# Antibody variants against a staphylococcal YueH-like protein

The target was a YueH-like family protein from Staphylococcus, possibly a single domain of it. The site was a largely helical surface where exposed hydrophobic side chains lay between acidic ones.

Target sequence: MQIRHLPDDTRVYLHKDDQIHHYFVGIPDYNWSLELTTHVDTCEMKEEIIMHLFTIFDEQKCTQIATRVIEWIDEY

Starting antibody Fv: VH: QITLKESGPTLVKPTQTLTLTCTFSGFDSSGQFWILSWIRQPPGKALEWLASIFFRNGKIYNPSLKSRLTVTKDTSKNQVVLTMTNMDPVDTATYYCARWSNGAFRYWGQGTLVTVSS VL: DIQMTQSPSSLSTSVGDRVTITCRASQDIDDRLAWYQQKPGKAPKLLIYDATTLQSGVASRFSGSGSGTDFTFTISSLQPEDVATYFCQQREGIPLTFGQGTKLEIK

Predicted starting complex, target first:
Amino acid sequence: MQIRHLPDDTRVYLHKDDQIHHYFVGIPDYNWSLELTTHVDTCEMKEEIIMHLFTIFDEQKCTQIATRVIEWIDEY
Amino acid sequence: QITLKESGPTLVKPTQTLTLTCTFSGFDSSGQFWILSWIRQPPGKALEWLASIFFRNGKIYNPSLKSRLTVTKDTSKNQVVLTMTNMDPVDTATYYCARWSNGAFRYWGQGTLVTVSS
Amino acid sequence: DIQMTQSPSSLSTSVGDRVTITCRASQDIDDRLAWYQQKPGKAPKLLIYDATTLQSGVASRFSGSGSGTDFTFTISSLQPEDVATYFCQQREGIPLTFGQGTKLEIK
């Protein structure tokens, strides 16, 4: 379990579960979480994040969150 | 200036497959965040969201119609294509292409009426 | 699915009158609601988003209020060009859903 921060200091929980081949992403301040499969490339993961945010946030915020999460996944 | 225009047949027979094209302009399809959607409106009835396609080719479908719908894109032509199988007279509606931006459908095509009858 | 129920289904009133249309969601949607105007033969036009925020270029006589499940759309003083059908739309969940519409006419 890693704790990361968006530019506005929002706390993001990131966990890689190697047993089920998933990343778990949780953002308690938004009451939001998502499981991402490791069987797809990071471009597919980024769009999957956006597909679960686009009704909630504007374009800039969706892109910011997705980009940061993918950067952290690449660093994992 | 963002524009959207629907094109395709105006009459289809029951059981046939409908193919509609949305041609868009006013935004760079290769370098911008965009979400385009298909929405239909039966005469005198509520709008019904059908599907959305995302700038990197992700797609979401209305669960009630998912087995009948396919959305694809051709970025070289600035086009998004809706395919809907097994058409029935209840599918008679005006079909709209719309762009979702910042929490709402802010840009709409003029719509195209599709009539399903024998 | 989140159902959006509008009331009334139709309304006939006079120029200068205050118009009120309500929209009820089948579950809490916070402020995740938009209002659209649709004139005959035309595509919908966004008027209000996030329940209360007036879209740029839209006349100030249009307003929205509410949160949770009960929402109100108001035209403070009806003008002849406001003859249209008005729809609410929720963005809390997929599928995105619309109200059945309220047809507004002038007496």

All structures and binding outcomes here were predicted by a model, not measured. Residues are numbered sequentially along each chain, without an antibody numbering scheme.

In the starting model, heavy Ile35, Phe54, Ile60 and Trp100 gathered around the target's own Phe54. The backbone of CDR-H2 hydrogen-bonded to target Glu47, CDR-H3 reached target Asp58 and Glu59, and the light chain contributed mainly through Arg91.

## Trial 1

Light p.Arg32Ser/p.Arg91Glu removed two positive charges. Arg32 in CDR-L1 had only grazed target Ile56, whereas Arg91 in CDR-L3 had rested against target Thr55 and hydrogen-bonded to both Thr55 and Ile56.

Computed binding went down, and the start remained the running best. The variant could not be placed confidently on the target. Reversing a charge beside an acidic protein was a plausible cause, but the two changes were not separated.

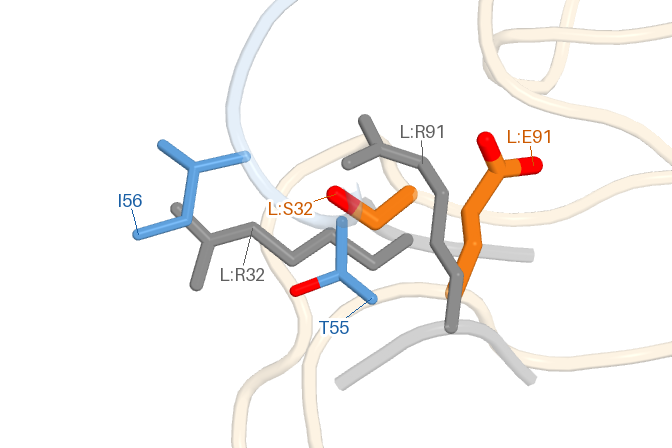
Light p.Arg32Ser/p.Arg91Glu, with old side chains in gray, new ones in orange, and target Thr55 and Ile56 in blue. In every panel, a dashed line is a polar contact in that particular model; a bond that most other predictions lack is treated as absent in the text.

## Trial 2

Heavy p.Phe55Ala/p.Asn57Lys altered CDR-H2, where Phe55 had leaned on target Ile50 and the backbone of Asn57 had bonded to target Glu47.

Predicted binding was improved, and this became the running best. Ala55 made a backbone hydrogen bond to Glu47, while Lys57 kept the existing one and lay against target Glu44 in a salt bridge. A smaller residue at 55 may have let the loop settle around Glu47, although neither change could be credited alone.

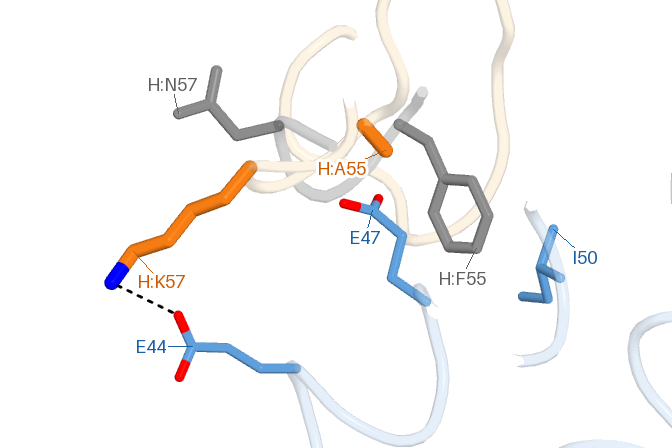
Heavy p.Phe55Ala/p.Asn57Lys beside target Glu44, Glu47 and Ile50.

## Trial 3

Heavy p.Gly58Glu put a side chain on a CDR-H2 glycine whose backbone had hydrogen-bonded to target Glu47.

The variant underperformed the running best in silico. Glu58 kept that bond and pressed against target Glu47, Glu48 and Met51, while heavy Ile60 lost contact with target Phe54. Repulsion from the two glutamates probably contributed, and crowding may have too.

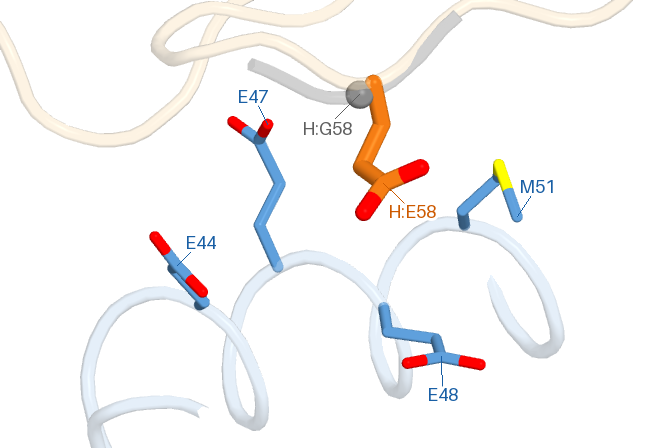
Heavy p.Gly58Glu among target Glu44, Glu47, Glu48 and Met51.

## Trial 4

Light p.Ile94Val shortened a CDR-L3 residue that had just brushed target Phe54 and Thr55.

Predicted binding was essentially unchanged, and the change was not kept. Val94 still skimmed Thr55, though heavy Trp100 no longer packed against that threonine. The position seemed too peripheral for one carbon to matter.

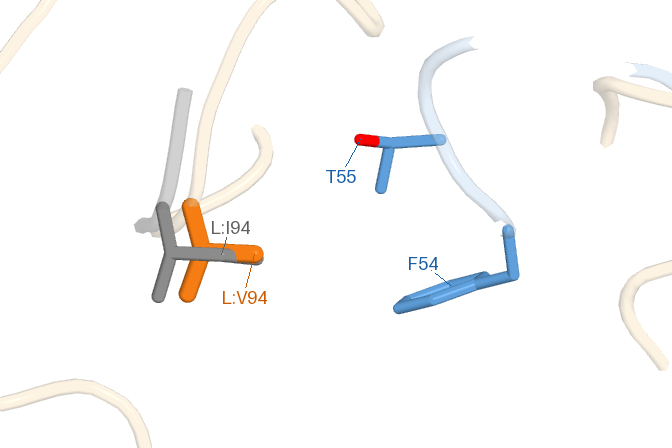
Light p.Ile94Val near target Phe54 and Thr55.

## Trial 5

Heavy p.Phe33Lys/p.Gly58Asn involved two loops. In the running best, Phe33 of CDR-H1 sat against target Ile50, Glu59 and Cys62, and Gly58 made its backbone bond to target Glu47.

The result was a large predicted loss, and the pair was dropped. No reliable model of the complex emerged. Lysine was probably a poor substitute for a ring covering nonpolar surface, but the loss of glycine could also have hurt.

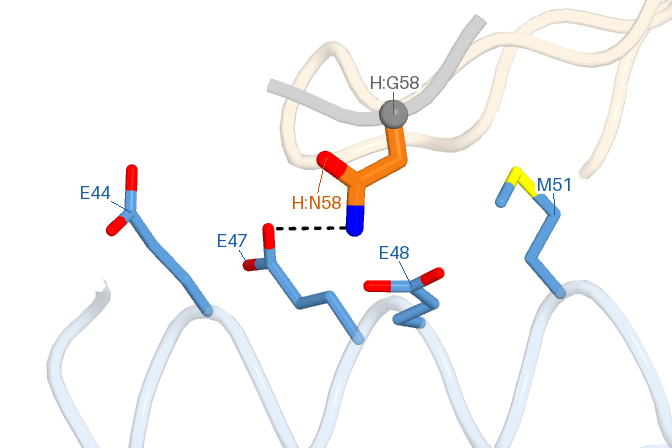
Heavy p.Gly58Asn with target Glu44, Glu47, Glu48 and Met51.

## Trial 6

Heavy p.Gly58Ile/light p.Arg91Leu introduced an aliphatic residue into each chain. The glycine had bonded to target Glu47, and the arginine to the backbone of target Thr55 and Ile56, besides touching Thr55 and bonding to it through its own backbone.

Computed binding went down, so neither change was kept. Ile58 retained the Glu47 bond and contacted target Glu47, Glu48 and Met51. Heavy Ile60 also reached Met51, and light Arg32 settled against Ile56, but Leu91 preserved only the bond from its own backbone. Either the lost hydrogen bonds or bulk at heavy 58 might have outweighed the extra packing.

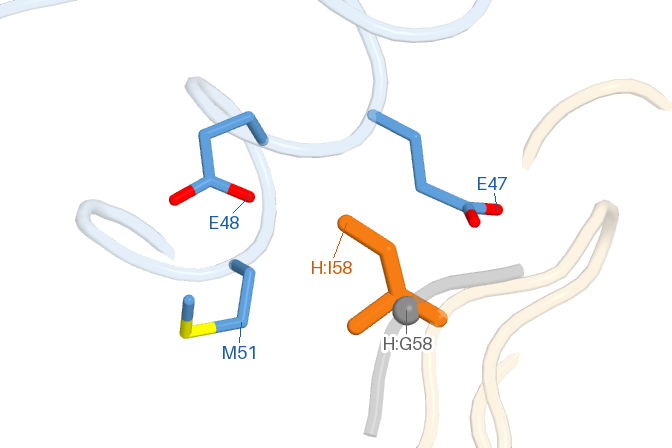
Heavy p.Gly58Ile beside target Glu47, Glu48 and Met51.

## Trial 7

Heavy p.Phe33Val/p.Lys57Asp replaced the ring that lay on target Ile50, Glu59 and Cys62, together with the lysine paired with target Glu44.

The combination was expected to reduce affinity and was set aside. Its placement was too uncertain for contacts to be read. Valine may have been too short to cover the ring's patch, although this trial alone could not distinguish that from the charge reversal.

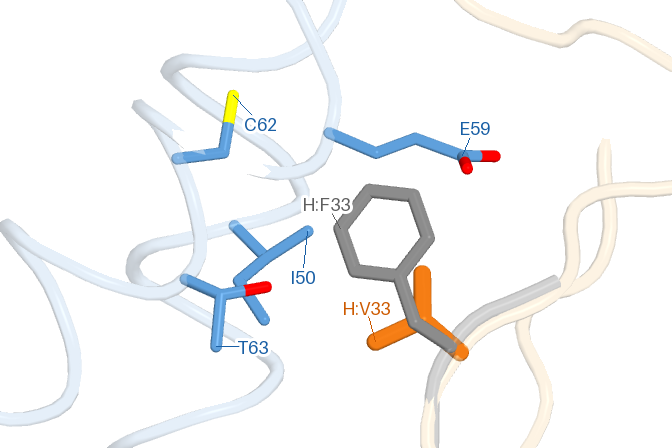
Heavy p.Phe33Val with target Ile50, Glu59, Cys62 and Thr63.

## Trial 8

Heavy p.Arg56Lys exchanged one basic residue for another in CDR-H2. Arg56 had lain along target Glu47 and bonded to it through the backbone.

Computed binding held about level, leaving the running best in place. Lys56 reproduced both contacts, suggesting that neither needed the guanidinium group.

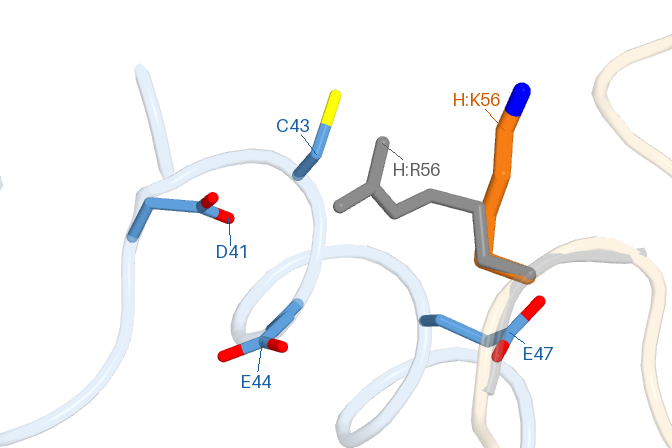
Heavy p.Arg56Lys near target Asp41, Cys43, Glu44 and Glu47.

## Trial 9

Heavy p.Arg56Met replaced the same arginine, lying against target Glu47, with a flexible, uncharged side chain.

This variant performed about as well as the running best in silico and was not adopted. Met56 kept the packing and backbone bond at Glu47 and also touched target Cys43. Positive charge apparently added little here, despite the acidic surroundings.

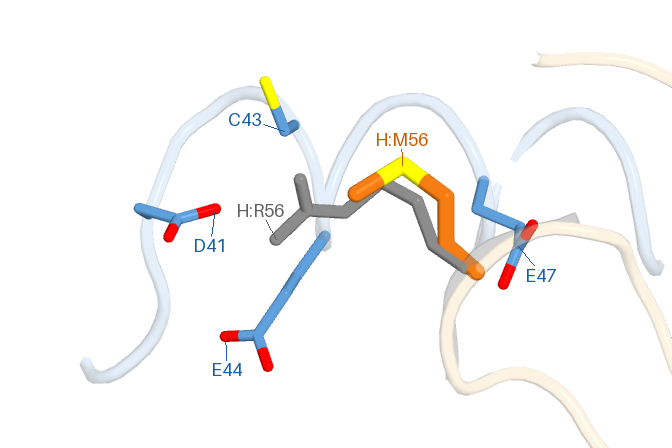
Heavy p.Arg56Met near target Asp41, Cys43, Glu44 and Glu47.

## Trial 10

Heavy p.Gly103Leu added a branched side chain in CDR-H3, where the glycine had made no consistent contact with the target.

Computed binding went up sharply, giving a new running best. Leu103 lay across target Thr55, Ile56, Phe57 and Asp58, where a helix ran into a loop. Light Arg91 lost its backbone bond to Thr55 and its bond to the Ile56 backbone. Burying additional surface under the leucine probably more than repaid those losses.

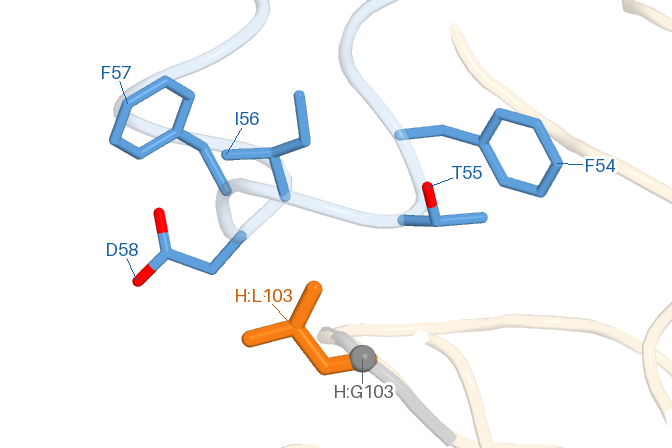
Heavy p.Gly103Leu with target Phe54, Thr55, Ile56, Phe57 and Asp58.

## Trial 11

Heavy p.Lys57Asp now came on its own. Lys57 had packed and formed a salt bridge with target Glu44, with its backbone bonded to target Glu47.

There was no clear predicted gain or loss, and lysine stayed. Asp57 retained only the backbone bond, so the salt bridge appeared dispensable, at least with heavy Leu103 present. That pointed tentatively to heavy Val33 as the liability in trial 7.

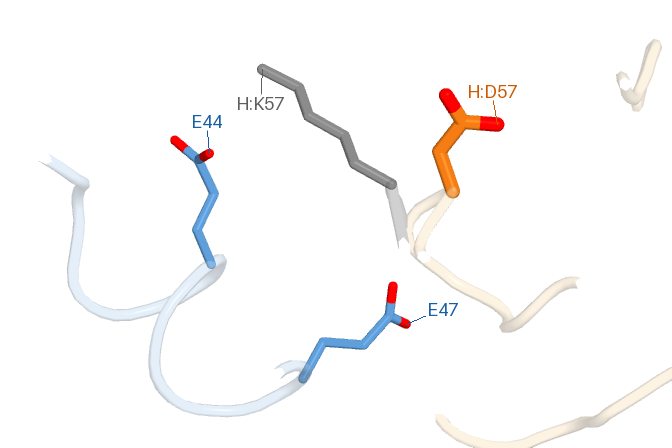
Heavy p.Lys57Asp beside target Glu44 and Glu47.

## Trial 12

Heavy p.Ala55Lys placed a long, basic side chain where alanine had offered only a backbone bond to target Glu47.

Predicted binding was about the same, so alanine was retained. Lys55 made the same bond and found no salt bridge, while heavy Ile60 gained contact with target Met51. The useful part of this position seemed to be its main chain.

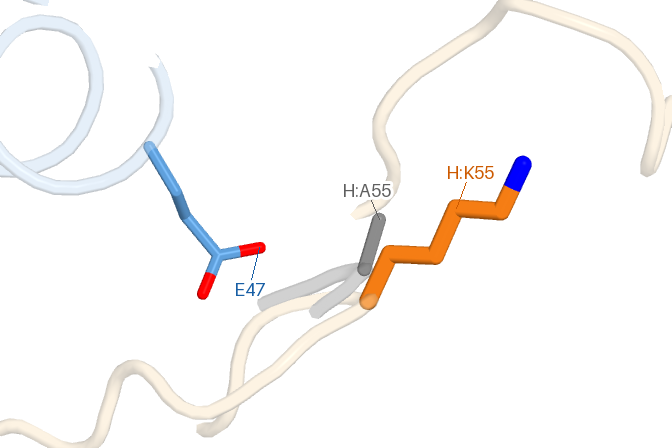
Heavy p.Ala55Lys next to target Glu47.

## Trial 13

Heavy p.Arg56Tyr substituted an aromatic ring for the arginine, which by now touched target Cys43 as well as Glu47.

The change was expected to enhance affinity and joined the running best. Tyr56 kept the backbone bond to Glu47, packed against target Asp41, Cys43 and Glu44, and hydrogen-bonded to Asp41. A rigid ring tipped with a hydroxyl probably fitted this edge of the site better than flexible arginine, lysine or methionine. Heavy Leu103 lost its contact with target Ile56, evidently at a tolerable cost.

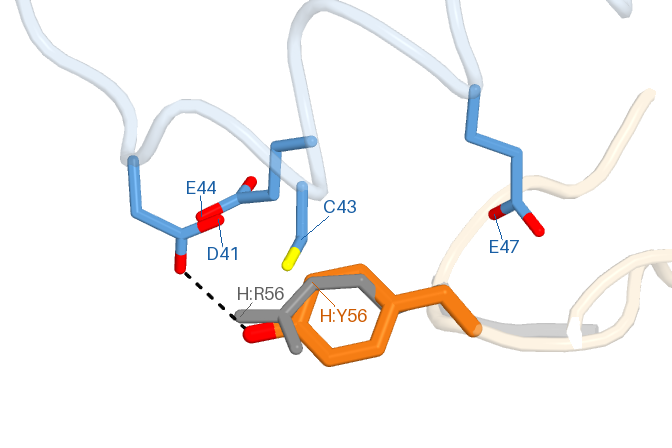
Heavy p.Arg56Tyr with target Asp41, Cys43, Glu44 and Glu47.

## Trial 14

Heavy p.Tyr56Asp put a short acid in place of the ring that had spanned target Asp41, Cys43 and Glu44.

Predicted binding was reduced, and tyrosine stayed. Asp56 held the backbone bond to target Glu47 but lost the ring's contacts and brought its carboxylate close to that glutamate. Lost packing and repulsion likely both counted, even though heavy Leu103 regained target Ile56.

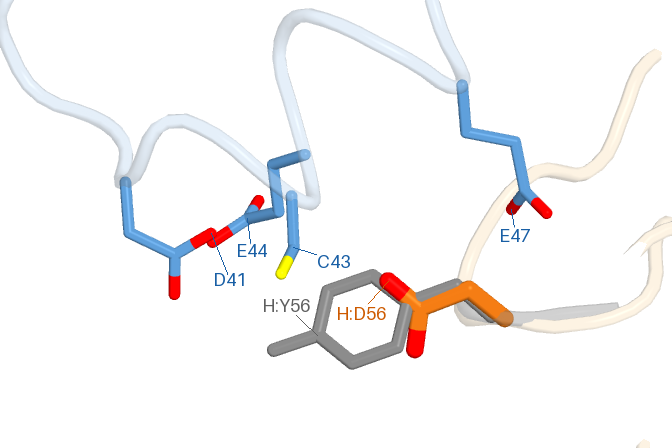
Heavy p.Tyr56Asp with target Asp41, Cys43, Glu44 and Glu47.

## Trial 15

Heavy p.Phe54Tyr/light p.Arg32Phe paired a central change with a peripheral one. Heavy Phe54 in CDR-H2 had nestled among target Glu47, Ile50, Met51 and Phe54, while light Arg32 had scarcely reached target Ile56.

The pair underperformed in silico and was not carried forward. Heavy Tyr54 lost Ile50 but kept its other neighbours, and light Phe32 only brushed target Thr55. A hydroxyl may have sat poorly in that largely nonpolar patch, though the light-chain change could not be excluded as the cause.

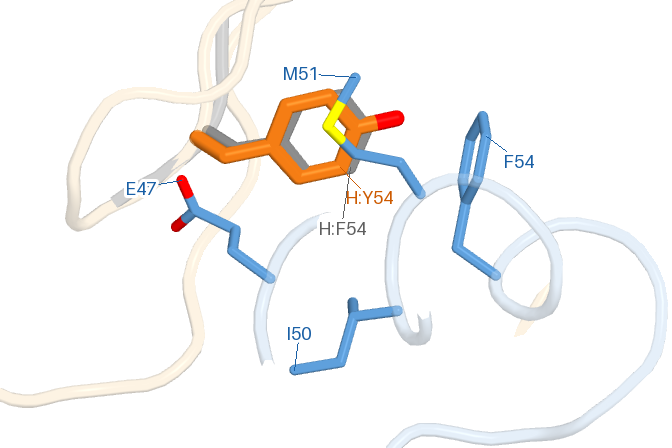
Heavy p.Phe54Tyr among target Glu47, Ile50, Met51 and Phe54.

## The final design and what the predictions favored

The overall best was the design from trial 13, carrying heavy p.Phe55Ala/p.Arg56Tyr/p.Asn57Lys/p.Gly103Leu. It far outperformed the start in silico, and its interface was modelled with confidence.

Final sequence: VH: QITLKESGPTLVKPTQTLTLTCTFSGFDSSGQFWILSWIRQPPGKALEWLASIFAYKGKIYNPSLKSRLTVTKDTSKNQVVLTMTNMDPVDTATYYCARWSNLAFRYWGQGTLVTVSS VL: DIQMTQSPSSLSTSVGDRVTITCRASQDIDDRLAWYQQKPGKAPKLLIYDATTLQSGVASRFSGSGSGTDFTFTISSLQPEDVATYFCQQREGIPLTFGQGTKLEIK

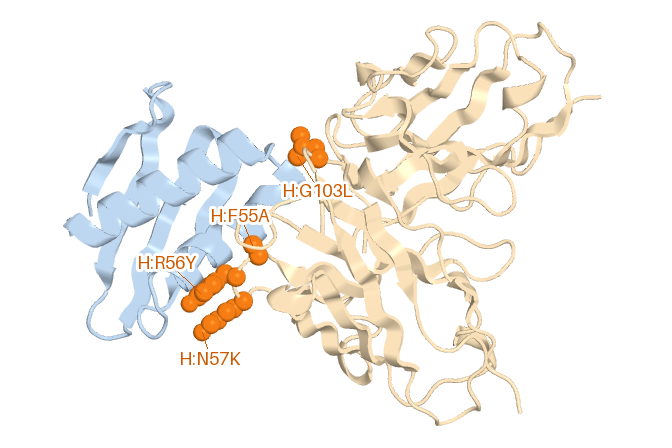
The final complex, with the target in pale blue, the binder in pale orange and side chains that differ from the start as orange spheres.

The predictions favored a hydrophobic centre, with heavy Phe33, Ile35, Phe54, Ile60 and Trp100 covering target Ile50, Met51 and Phe54, and the backbone of heavy 55 to 58 holding target Glu47. The clearest predicted gains extended this footprint, through leucine at heavy 103 over target Thr55, Phe57 and Asp58, and tyrosine at heavy 56 reaching target Asp41. Positive charge at heavy 55 to 57 offered little by itself, and light 94 tolerated a smaller side chain.

The predictions disfavored acids at heavy 56 and 58, close to target Glu47. They also supported keeping glycine at heavy 58, phenylalanine at heavy 33 and 54, and a hydrogen-bonding arginine at light 91, although the evidence for the last three came only from paired changes.